The target is an AraC family transcriptional regulator from Fodinibius, or possibly just one domain of it. The binder was a nanobody, and its site was a mostly helical surface that included the target's R62, Y65 and H69 and a stretch running from H102 to Y120.

Target sequence: MQEKKYCYKPIHLKLSLNILKKNLKQITSVQDWARYMGYSRSYFSTSFSEHFGETPYKCLCRVRYTQLHKATLQYPYKTSRAIAAEIGLKDEQALYKFLKRHYETNFTELREKLLYDKEYNN

Starting nanobody: QVQLQESGGGLVQAGGSLRLSCKASGITLSSYLVTWYRQAPGKERELVALITSRGRTNTVDSVKGRFTISRDNVQNTVYLEMNNLKPEDTAVYYCNAYSFSTKKSYWGQGTQVTVSS

Folding the sequences together gives this model.
Amino acid sequence: MQEKKYCYKPIHLKLSLNILKKNLKQITSVQDWARYMGYSRSYFSTSFSEHFGETPYKCLCRVRYTQLHKATLQYPYKTSRAIAAEIGLKDEQALYKFLKRHYETNFTELREKLLYDKEYNN
Amino acid sequence: QVQLQESGGGLVQAGGSLRLSCKASGITLSSYLVTWYRQAPGKERELVALITSRGRTNTVDSVKGRFTISRDNVQNTVYLEMNNLKPEDTAVYYCNAYSFSTKKSYWGQGTQVTVSS
Repeated sequence: MQEKKYCYKPIHLKLSLNILKKNLKQITSVQDWARYMGYSRSYFSTSFSEHFGETPYKCLCRVRYTQLHKATLQYPYKTSRAIAAEIGLKDEQALYKFLKRHYETNFTELREKLLYDKEYNN
Repeated sequence: QVQLQESGGGLVQAGGSLRLSCKASGITLSSYLVTWYRQAPGKERELVALITSRGRTNTVDSVKGRFTISRDNVQNTVYLEMNNLKPEDTAVYYCNAYSFSTKKSYWGQGTQVTVSS
């Protein structure tokens, strides 16, 4: 049987995080992530949860925060719009909602903390 | 006076486990963002795990599935349970407690974790 005749070779679920991290700017939703992996959204969500023990959405939020932390320290003068783009959020409003919902803060406060902590060894 | 005291570090063989504690006095940790960082010699301090005041947790991928952050509000302590330790986990581990509302940030003095092969 020639798999190529049927269009797609879905990427193994074990590579889901690699694909997400490599394409974080372009993966703006679980739907986008599923598309990059070669699955429907419903199949991806179910299979990911079964394989990893967390929903794809929770995982996406976790990876976004980790990258936000890194990007803020690496690019201390980028606008909040540019930083939102680094993690696949469409604009400043999306970044505000993300931080308010999950971390009870906003980007101005988070940046201040992260930059302060970077300048002090204790 | 506010103090954060890390403990639970030490020397352990690869594959082993340790539980780090960050015990606070002078503040109530459940009102703070509590973050574990680590710093290996010659490297920048890096994020390991955090727990928000509402109890949401985040761990970096290199330790996901191996490290778990949790909080005991009665003991006013945040824990980092570290399993399946690897030599690359060798570092000084630091606890930070931060309040976005007051802008106060507190650091412990660190606890050494050494993982031998």

Residues are numbered sequentially along each chain, without an antibody numbering scheme. Every structure and binding outcome here is a computer prediction, and none was measured. Each trial mutated the best design so far, called the parent sequence, and was compared with it.

Trial 1 made the mutation N58F in CDR2, which left the binder no more or less sticky toward the target in the model. The asparagine had rested against the target's R62 and hydrogen-bonded to that residue's backbone and to Y103. Phenylalanine cannot form such bonds, but its ring lay against R62, Y65 and Y103. Added packing may have offset the lost polar contacts, and the parent sequence was retained.

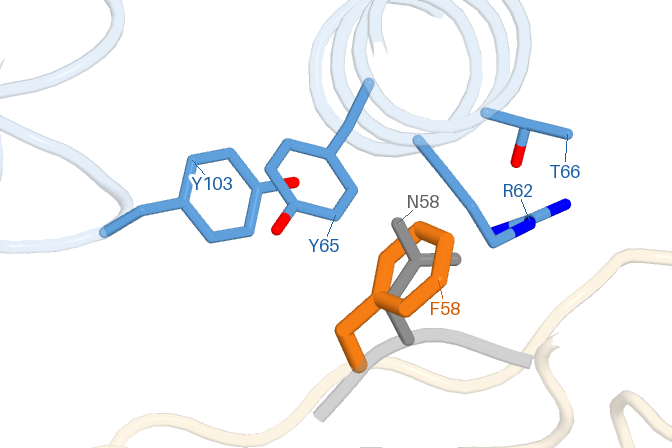
N58F is shown with the old side chain in gray, the new one in orange, and the target's R62, Y65, T66 and Y103 in blue. These views use one predicted model apiece and draw its polar contacts as dashes; the text goes by what most predictions agree on, which may be fewer bonds.

Trial 2 combined N96A and Y98K in CDR3. Computationally, this binder bound far less favorably than the parent sequence, and no reliable pose emerged. Both original residues had engaged the target's K113, N96 by a hydrogen bond and Y98 by packing. Alanine cannot accept that bond, and a new lysine would put positive charge beside positive charge. Either mutation could have been responsible.

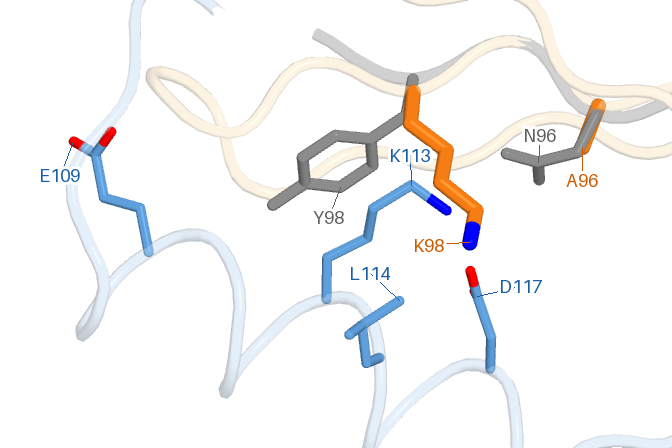
N96A and Y98K are laid onto the parent's pose, near the target's E109, K113, L114 and D117.

Trial 3 tested S53Y in CDR2, which, from what the model said, likely diminished binding. The serine's hydrogen bond to the target's E104 gave way to simple packing by the tyrosine ring. Farther off, the binder's R45 lost its bonds to the target backbone at D117 and Y120. A small hydroxyl-bearing residue seemed a better partner for the glutamate than a bulky ring.

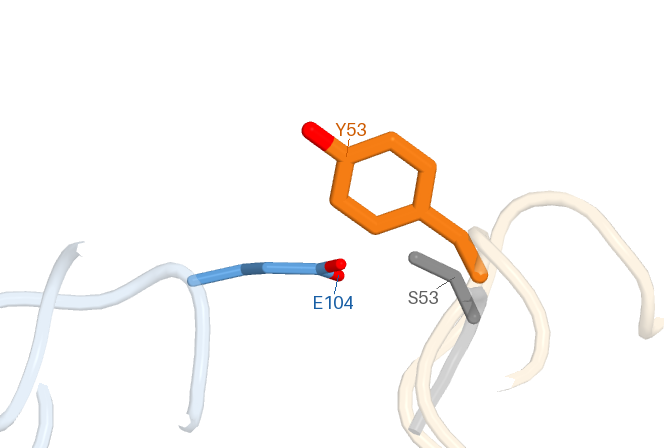
S53Y is shown beside the target's E104.

Trial 4 paired L50I with T52S in CDR2, and the binder's predicted stickiness was about unchanged. Isoleucine kept the leucine's contact with the target's Y65 and also reached Y103. Serine gave up the threonine's packing on Y103 and instead hydrogen-bonded to E104. With the binder's N58 also losing contacts, gains and losses may have balanced, and neither mutation was kept.

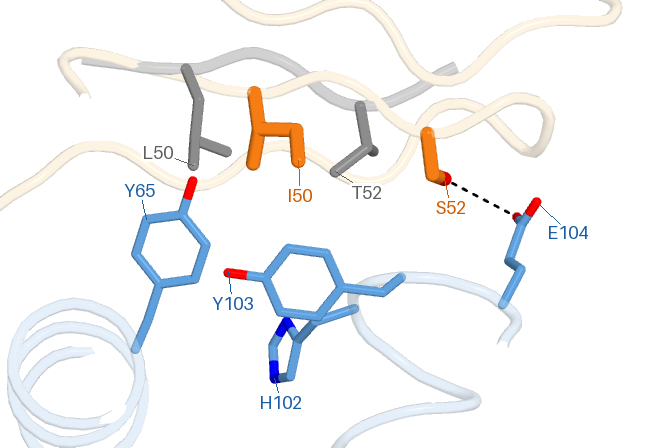
L50I and T52S are shown with the target's Y65, H102, Y103 and E104.

Trial 5 introduced F100W in CDR3, and this binder was computed to bind more favorably than the parent sequence. Tryptophan touched the same target residues as phenylalanine had: T105, E109, L110 and K113. Its larger ring system probably covered them more fully. Even charged residues such as lysine and glutamate have hydrocarbon stems on which an aromatic ring can rest. F100W became part of the parent sequence.

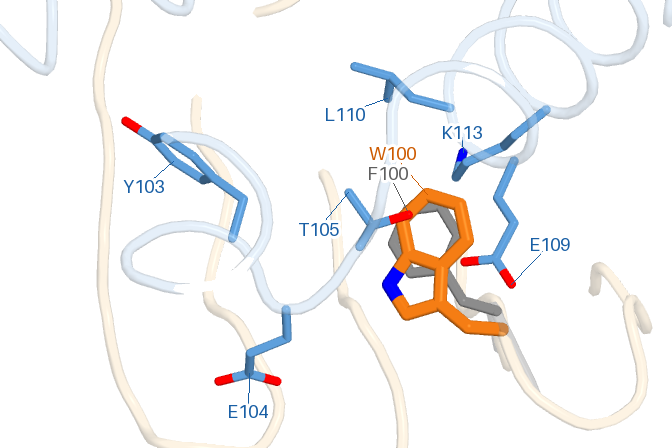
F100W is shown among the target's Y103, E104, T105, E109, L110 and K113.

Trial 6 made R56M in CDR2, which according to the model likely had no effect on binding. The arginine had lain against the target's H102 and hydrogen-bonded to its side chain and backbone. Methionine preserved only the packing, which suggested that those bonds had been worth little overall. The mutation was not adopted.

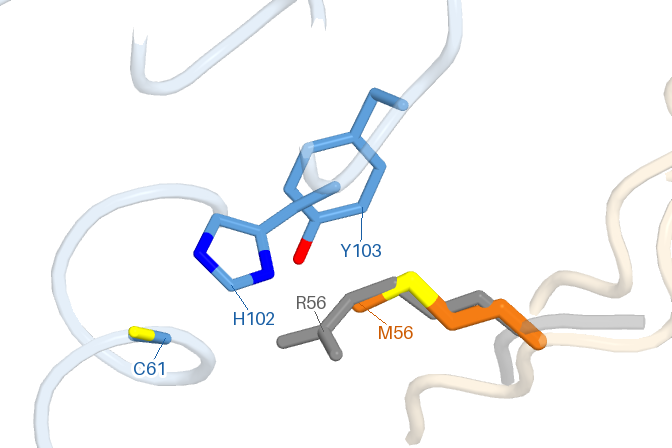
R56M is shown near the target's C61, H102 and Y103.

Trial 7 brought together T59W in CDR2 and K103Y in CDR3, rendering the modelled binder much less sticky, with no dependable pose. The binder's T59 had only grazed the target's R62, whereas its K103 had formed a salt bridge with the target's E112. Losing that charge pair was a plausible cause, but so was the bulk of the new tryptophan, and this trial could not separate them.

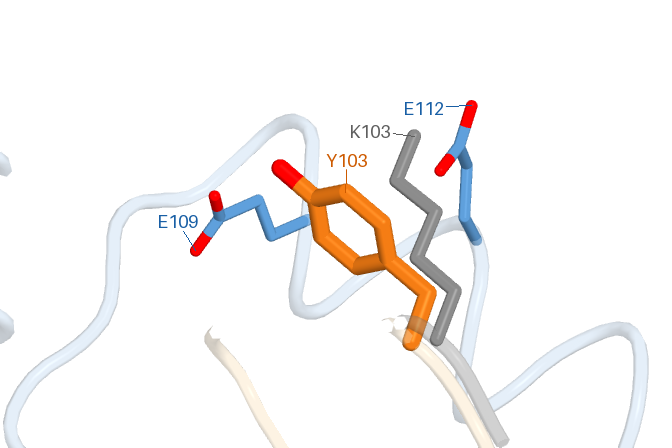
K103Y is laid onto the parent's pose, near the target's E109 and E112.

Trial 8 tested Y98L in CDR3. Computationally, the binder compared very unfavorably with the parent sequence, and it could not be placed with confidence. The tyrosine had packed against the target's K113. Leucine is hydrophobic too, but lacks the flat aromatic face that can lie along a lysine and attract its charge. Together with trial 2, this suggested that the ring itself mattered.

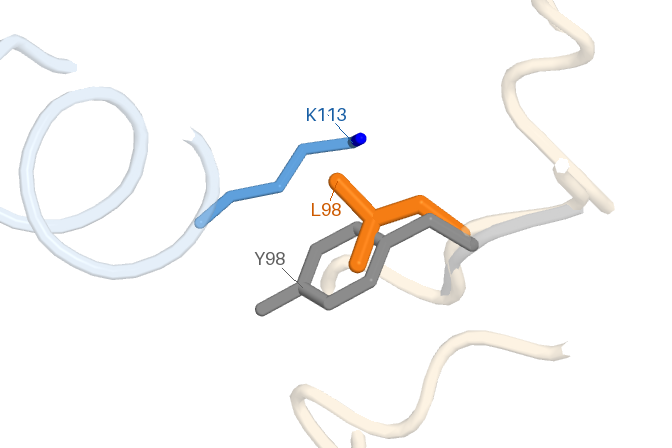
Y98L is laid onto the parent's pose, beside the target's K113.

Trial 9 made L50M in CDR2, and the model indicated that binding was likely unaffected. Both leucine and methionine nestled against the target's Y65 and Y103. Some neighboring contacts shifted, but this aromatic patch appeared to accept either hydrophobic side chain. The parent sequence kept its leucine.

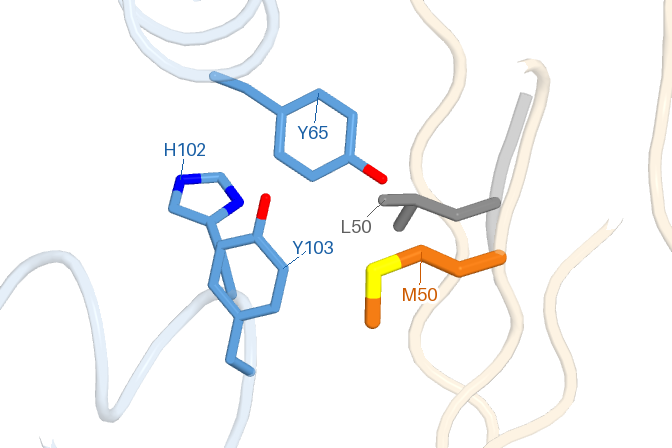
L50M is shown with the target's Y65, H102 and Y103.

Trial 10 introduced R56D in CDR2, which made the binder stickier toward the target in the prediction. The arginine's hydrogen bonds and packing with the target's H102 disappeared, and the aspartate only brushed that residue. Elsewhere, the binder's R54 gained a bond to the target backbone at R101, and its Y37 settled against D117. The local contacts did not explain the gain, though a shorter side chain may have let the binder seat differently. R56D was carried forward.

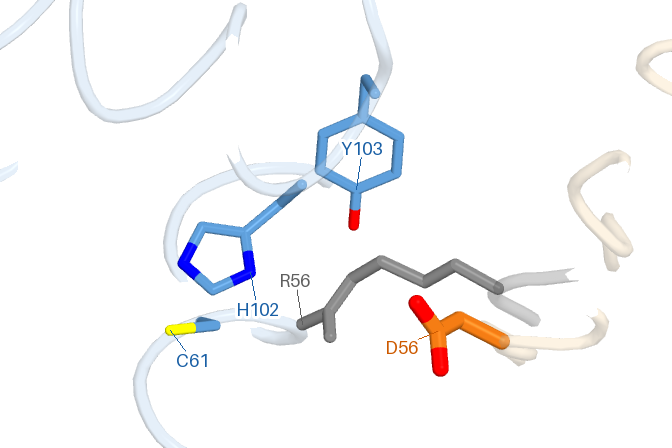
R56D is shown near the target's C61, H102 and Y103.

Trial 11 tested N58S in CDR2, and the computed binding was far less favorable than that of the parent sequence. Here the asparagine had packed against the target's R62 and hydrogen-bonded to its backbone, as well as to T66 and Y103. Serine made only glancing contact with R62 and Y103. Since phenylalanine had been tolerated in trial 1, the position seemed to need enough size to reach these residues more than any particular hydrogen bond.

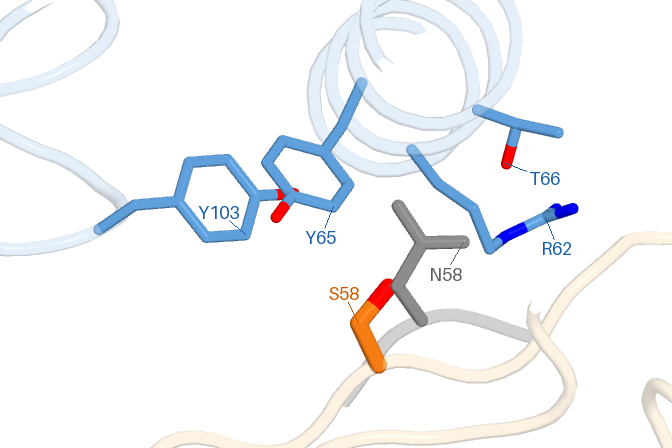
N58S is shown with the target's R62, Y65, T66 and Y103.

Trial 12 made L50I on its own, and by the model's account it likely weakened binding. Isoleucine touched the target's Y65 just as leucine had, so the contacts offered little explanation. Branching close to the backbone may have fitted less well than the shape of leucine or methionine. The neutral result in trial 4 had come with T52S and an earlier parent sequence, either of which could have hidden such a cost.

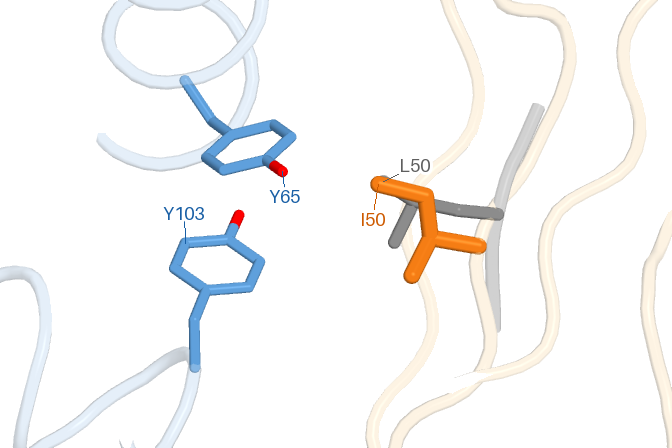
L50I is shown beside the target's Y65 and Y103.

Trial 13 combined T52L in CDR2 with N96R in CDR3, leaving the binder far less sticky in the model and without a trustworthy pose. The threonine had packed against the target's Y103, and the asparagine had hydrogen-bonded to K113. Arginine would bring a long, positive side chain up to that lysine, while leucine might crowd the tyrosine. As in trial 2, N96 was not changed alone, so its share of the loss remained uncertain.

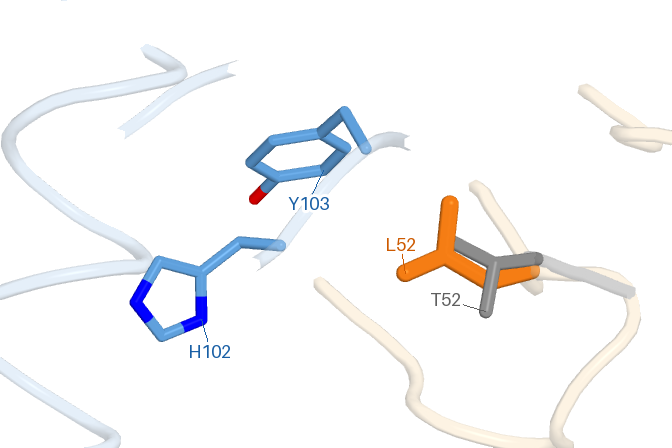
T52L is laid onto the parent's pose, near the target's H102 and Y103.

Trial 14 tested D56N in CDR2. Computationally, this binder bound comparably to the parent sequence. Where aspartate had scarcely met the target's H102, asparagine hydrogen-bonded to its backbone. Negative charge therefore seemed unnecessary, and because R56M had changed nothing, removing positive charge was apparently not enough either. A short, polar side chain was what aspartate and asparagine had in common. D56 stayed in the parent sequence.

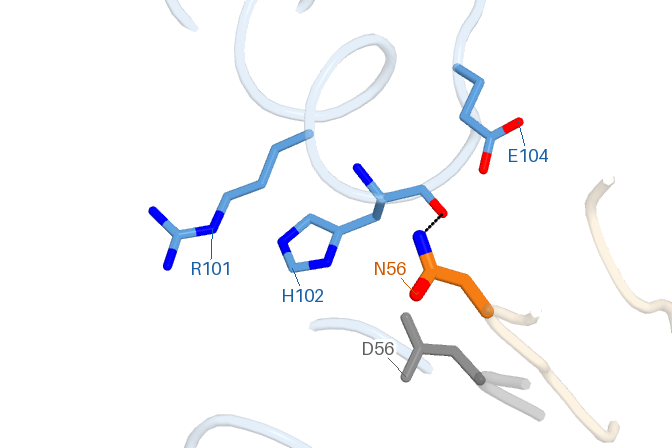
D56N is shown with the target's R101, H102 and E104.

Trial 15 paired L33F in CDR1 with D56S in CDR2, and from what the model said, the pair likely enhanced binding. Leucine had touched the target's K113, while phenylalanine spanned both K113 and Y103. Serine, like aspartate, hardly reached H102. The binder's L47 and L50 also gained packing on the target's Y65 and Y103, respectively. The new ring offered a plausible explanation, but neither mutation was tested alone. Both entered the parent sequence.

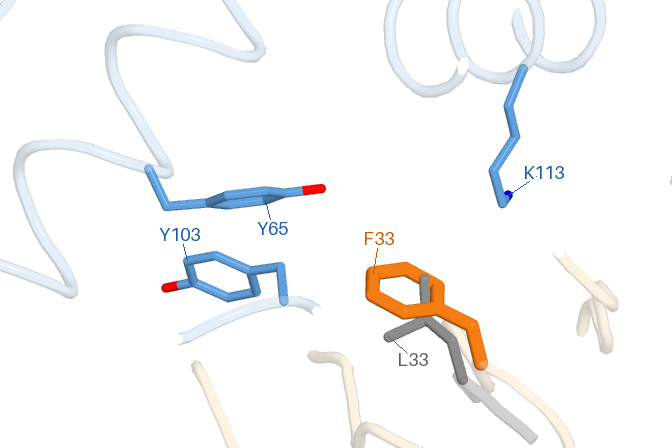
L33F is shown among the target's Y65, Y103 and K113.

Trial 16 made W100N in CDR3, which sharply reduced the binder's predicted stickiness. Asparagine found a hydrogen bond to the target backbone at E104 and still touched E109, but it lost the tryptophan's packing on T105, L110 and K113. The binder's F33 also came away from K113, and its Y37 from D117. New polar contacts apparently could not replace a broad aromatic surface, and the tryptophan was retained.

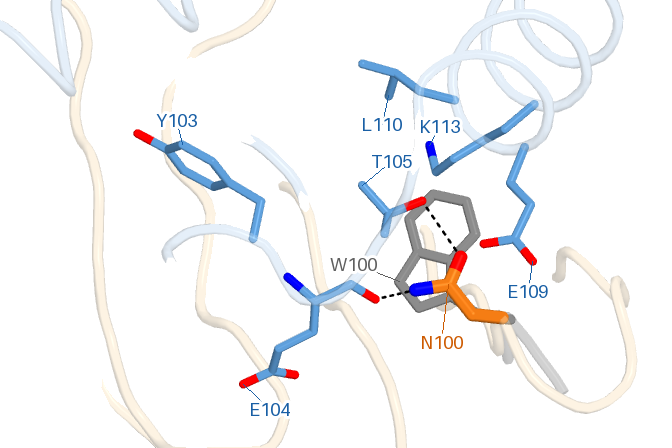
W100N is shown among the target's Y103, E104, T105, E109, L110 and K113.

Trial 17 tested K103W in CDR3, and the binder was computed to bind much less favorably than the parent sequence, with no convincing pose. The mutation removed the lysine's salt bridge to the target's E112. This agreed with trial 7, and now no second mutation clouded the result. Both replacements were large and aromatic, however, so added bulk could have mattered along with lost charge.

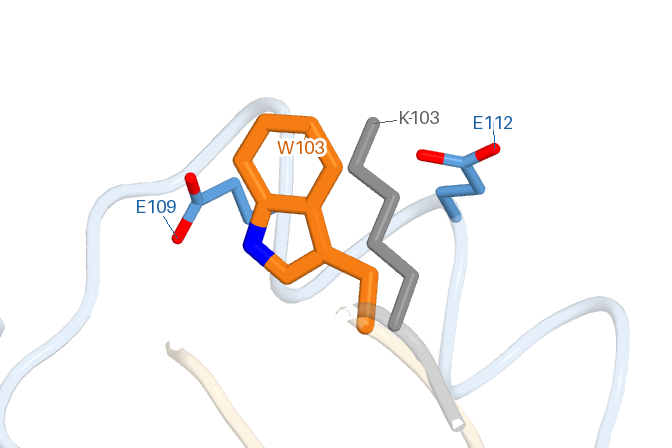
K103W is laid onto the parent's pose, near the target's E109 and E112.

Trial 18 combined F33Y in CDR1 with S53G in CDR2, which the model suggested would likely diminish binding. Tyrosine stayed against the target's K113 and gained a hydrogen bond to Y65, but lost the phenylalanine's packing on Y103. Glycine, having no side chain, gave up the serine's bond to E104. That bond had also been lost in trial 3, although here either mutation could have carried the cost. Neither was kept.

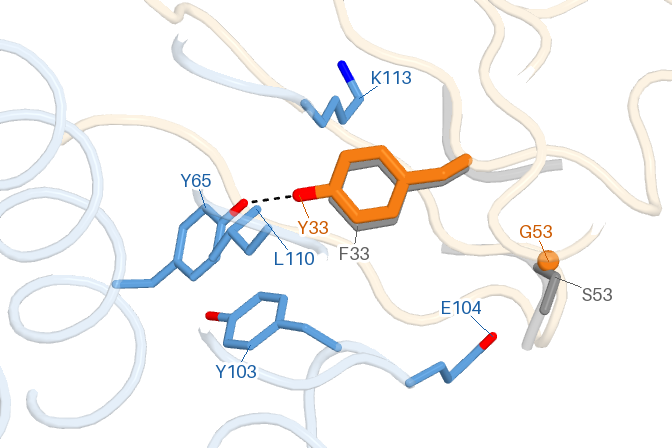
F33Y and S53G are shown with the target's Y65, Y103, E104, L110 and K113.

Trial 19 made W100Y in CDR3, rendering the binder less sticky in the model. Tyrosine retained the tryptophan's contacts with the target's T105, E109 and K113 but missed L110, and the binder's F33 slipped off the target's Y103. The predicted loss was milder than with asparagine. With phenylalanine also having trailed tryptophan, the position seemed to favor the broadest aromatic surface tried.

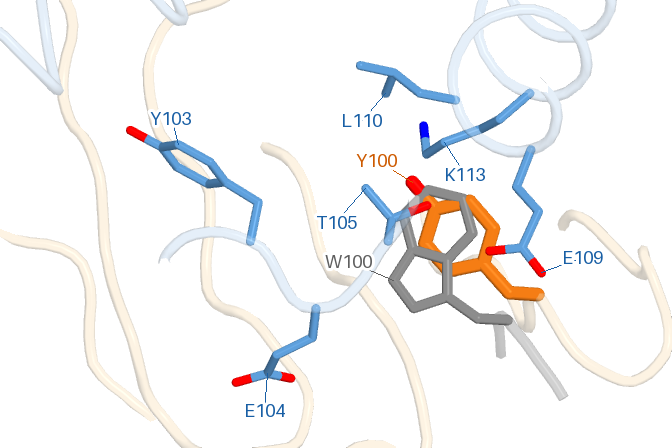
W100Y is shown among the target's Y103, E104, T105, E109, L110 and K113.

The best design overall was the one from trial 15, which differed from the start by L33F, R56S and F100W. It was predicted to bind far better than the starting nanobody, and its modelled interface was a confident one.

Final nanobody: QVQLQESGGGLVQAGGSLRLSCKASGITLSSYFVTWYRQAPGKERELVALITSRGSTNTVDSVKGRFTISRDNVQNTVYLEMNNLKPEDTAVYYCNAYSWSTKKSYWGQGTQVTVSS

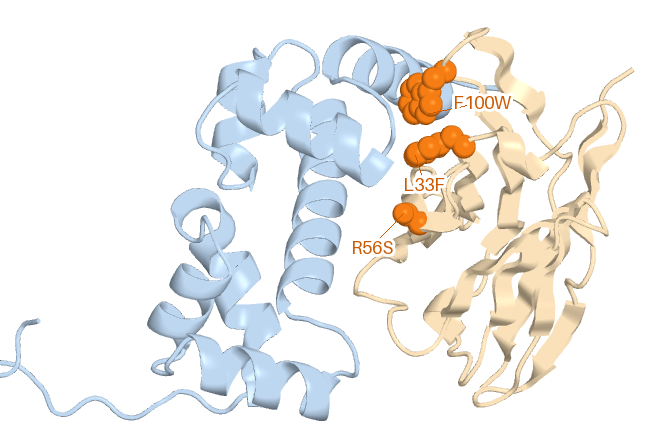
The whole final complex is shown with the target in pale blue, the binder in pale orange, and the side chains that differ from the start as orange spheres.

The predictions favored a binder that surrounded the target's K113 with aromatic rings. The clearest preferences were for tryptophan at binder position 100, which also covered T105, E109 and L110, and for tyrosine at 98. The best design also had F33 bridging to the target's Y103 and N96 hydrogen-bonding to K113, though neither was tested in isolation. In CDR2, the model favored leucine or methionine at 50 against the target's Y65 and Y103, serine at 53 for E104, a short polar residue at 56, and a side chain at 58 large enough to reach R62.

Charge pairs completed the modelled interface: the binder's K103 with the target's E112, its R54 with E104, and its D61 with K21 and R62. Of these binder residues only K103 was varied, and the predictions favored keeping it. They argued against large aromatics at binder positions 53 and 103, against shrinking 58 or 100, against losing the ring at 98, and, more tentatively, against isoleucine at 50 or new positive charge beside the target's K113.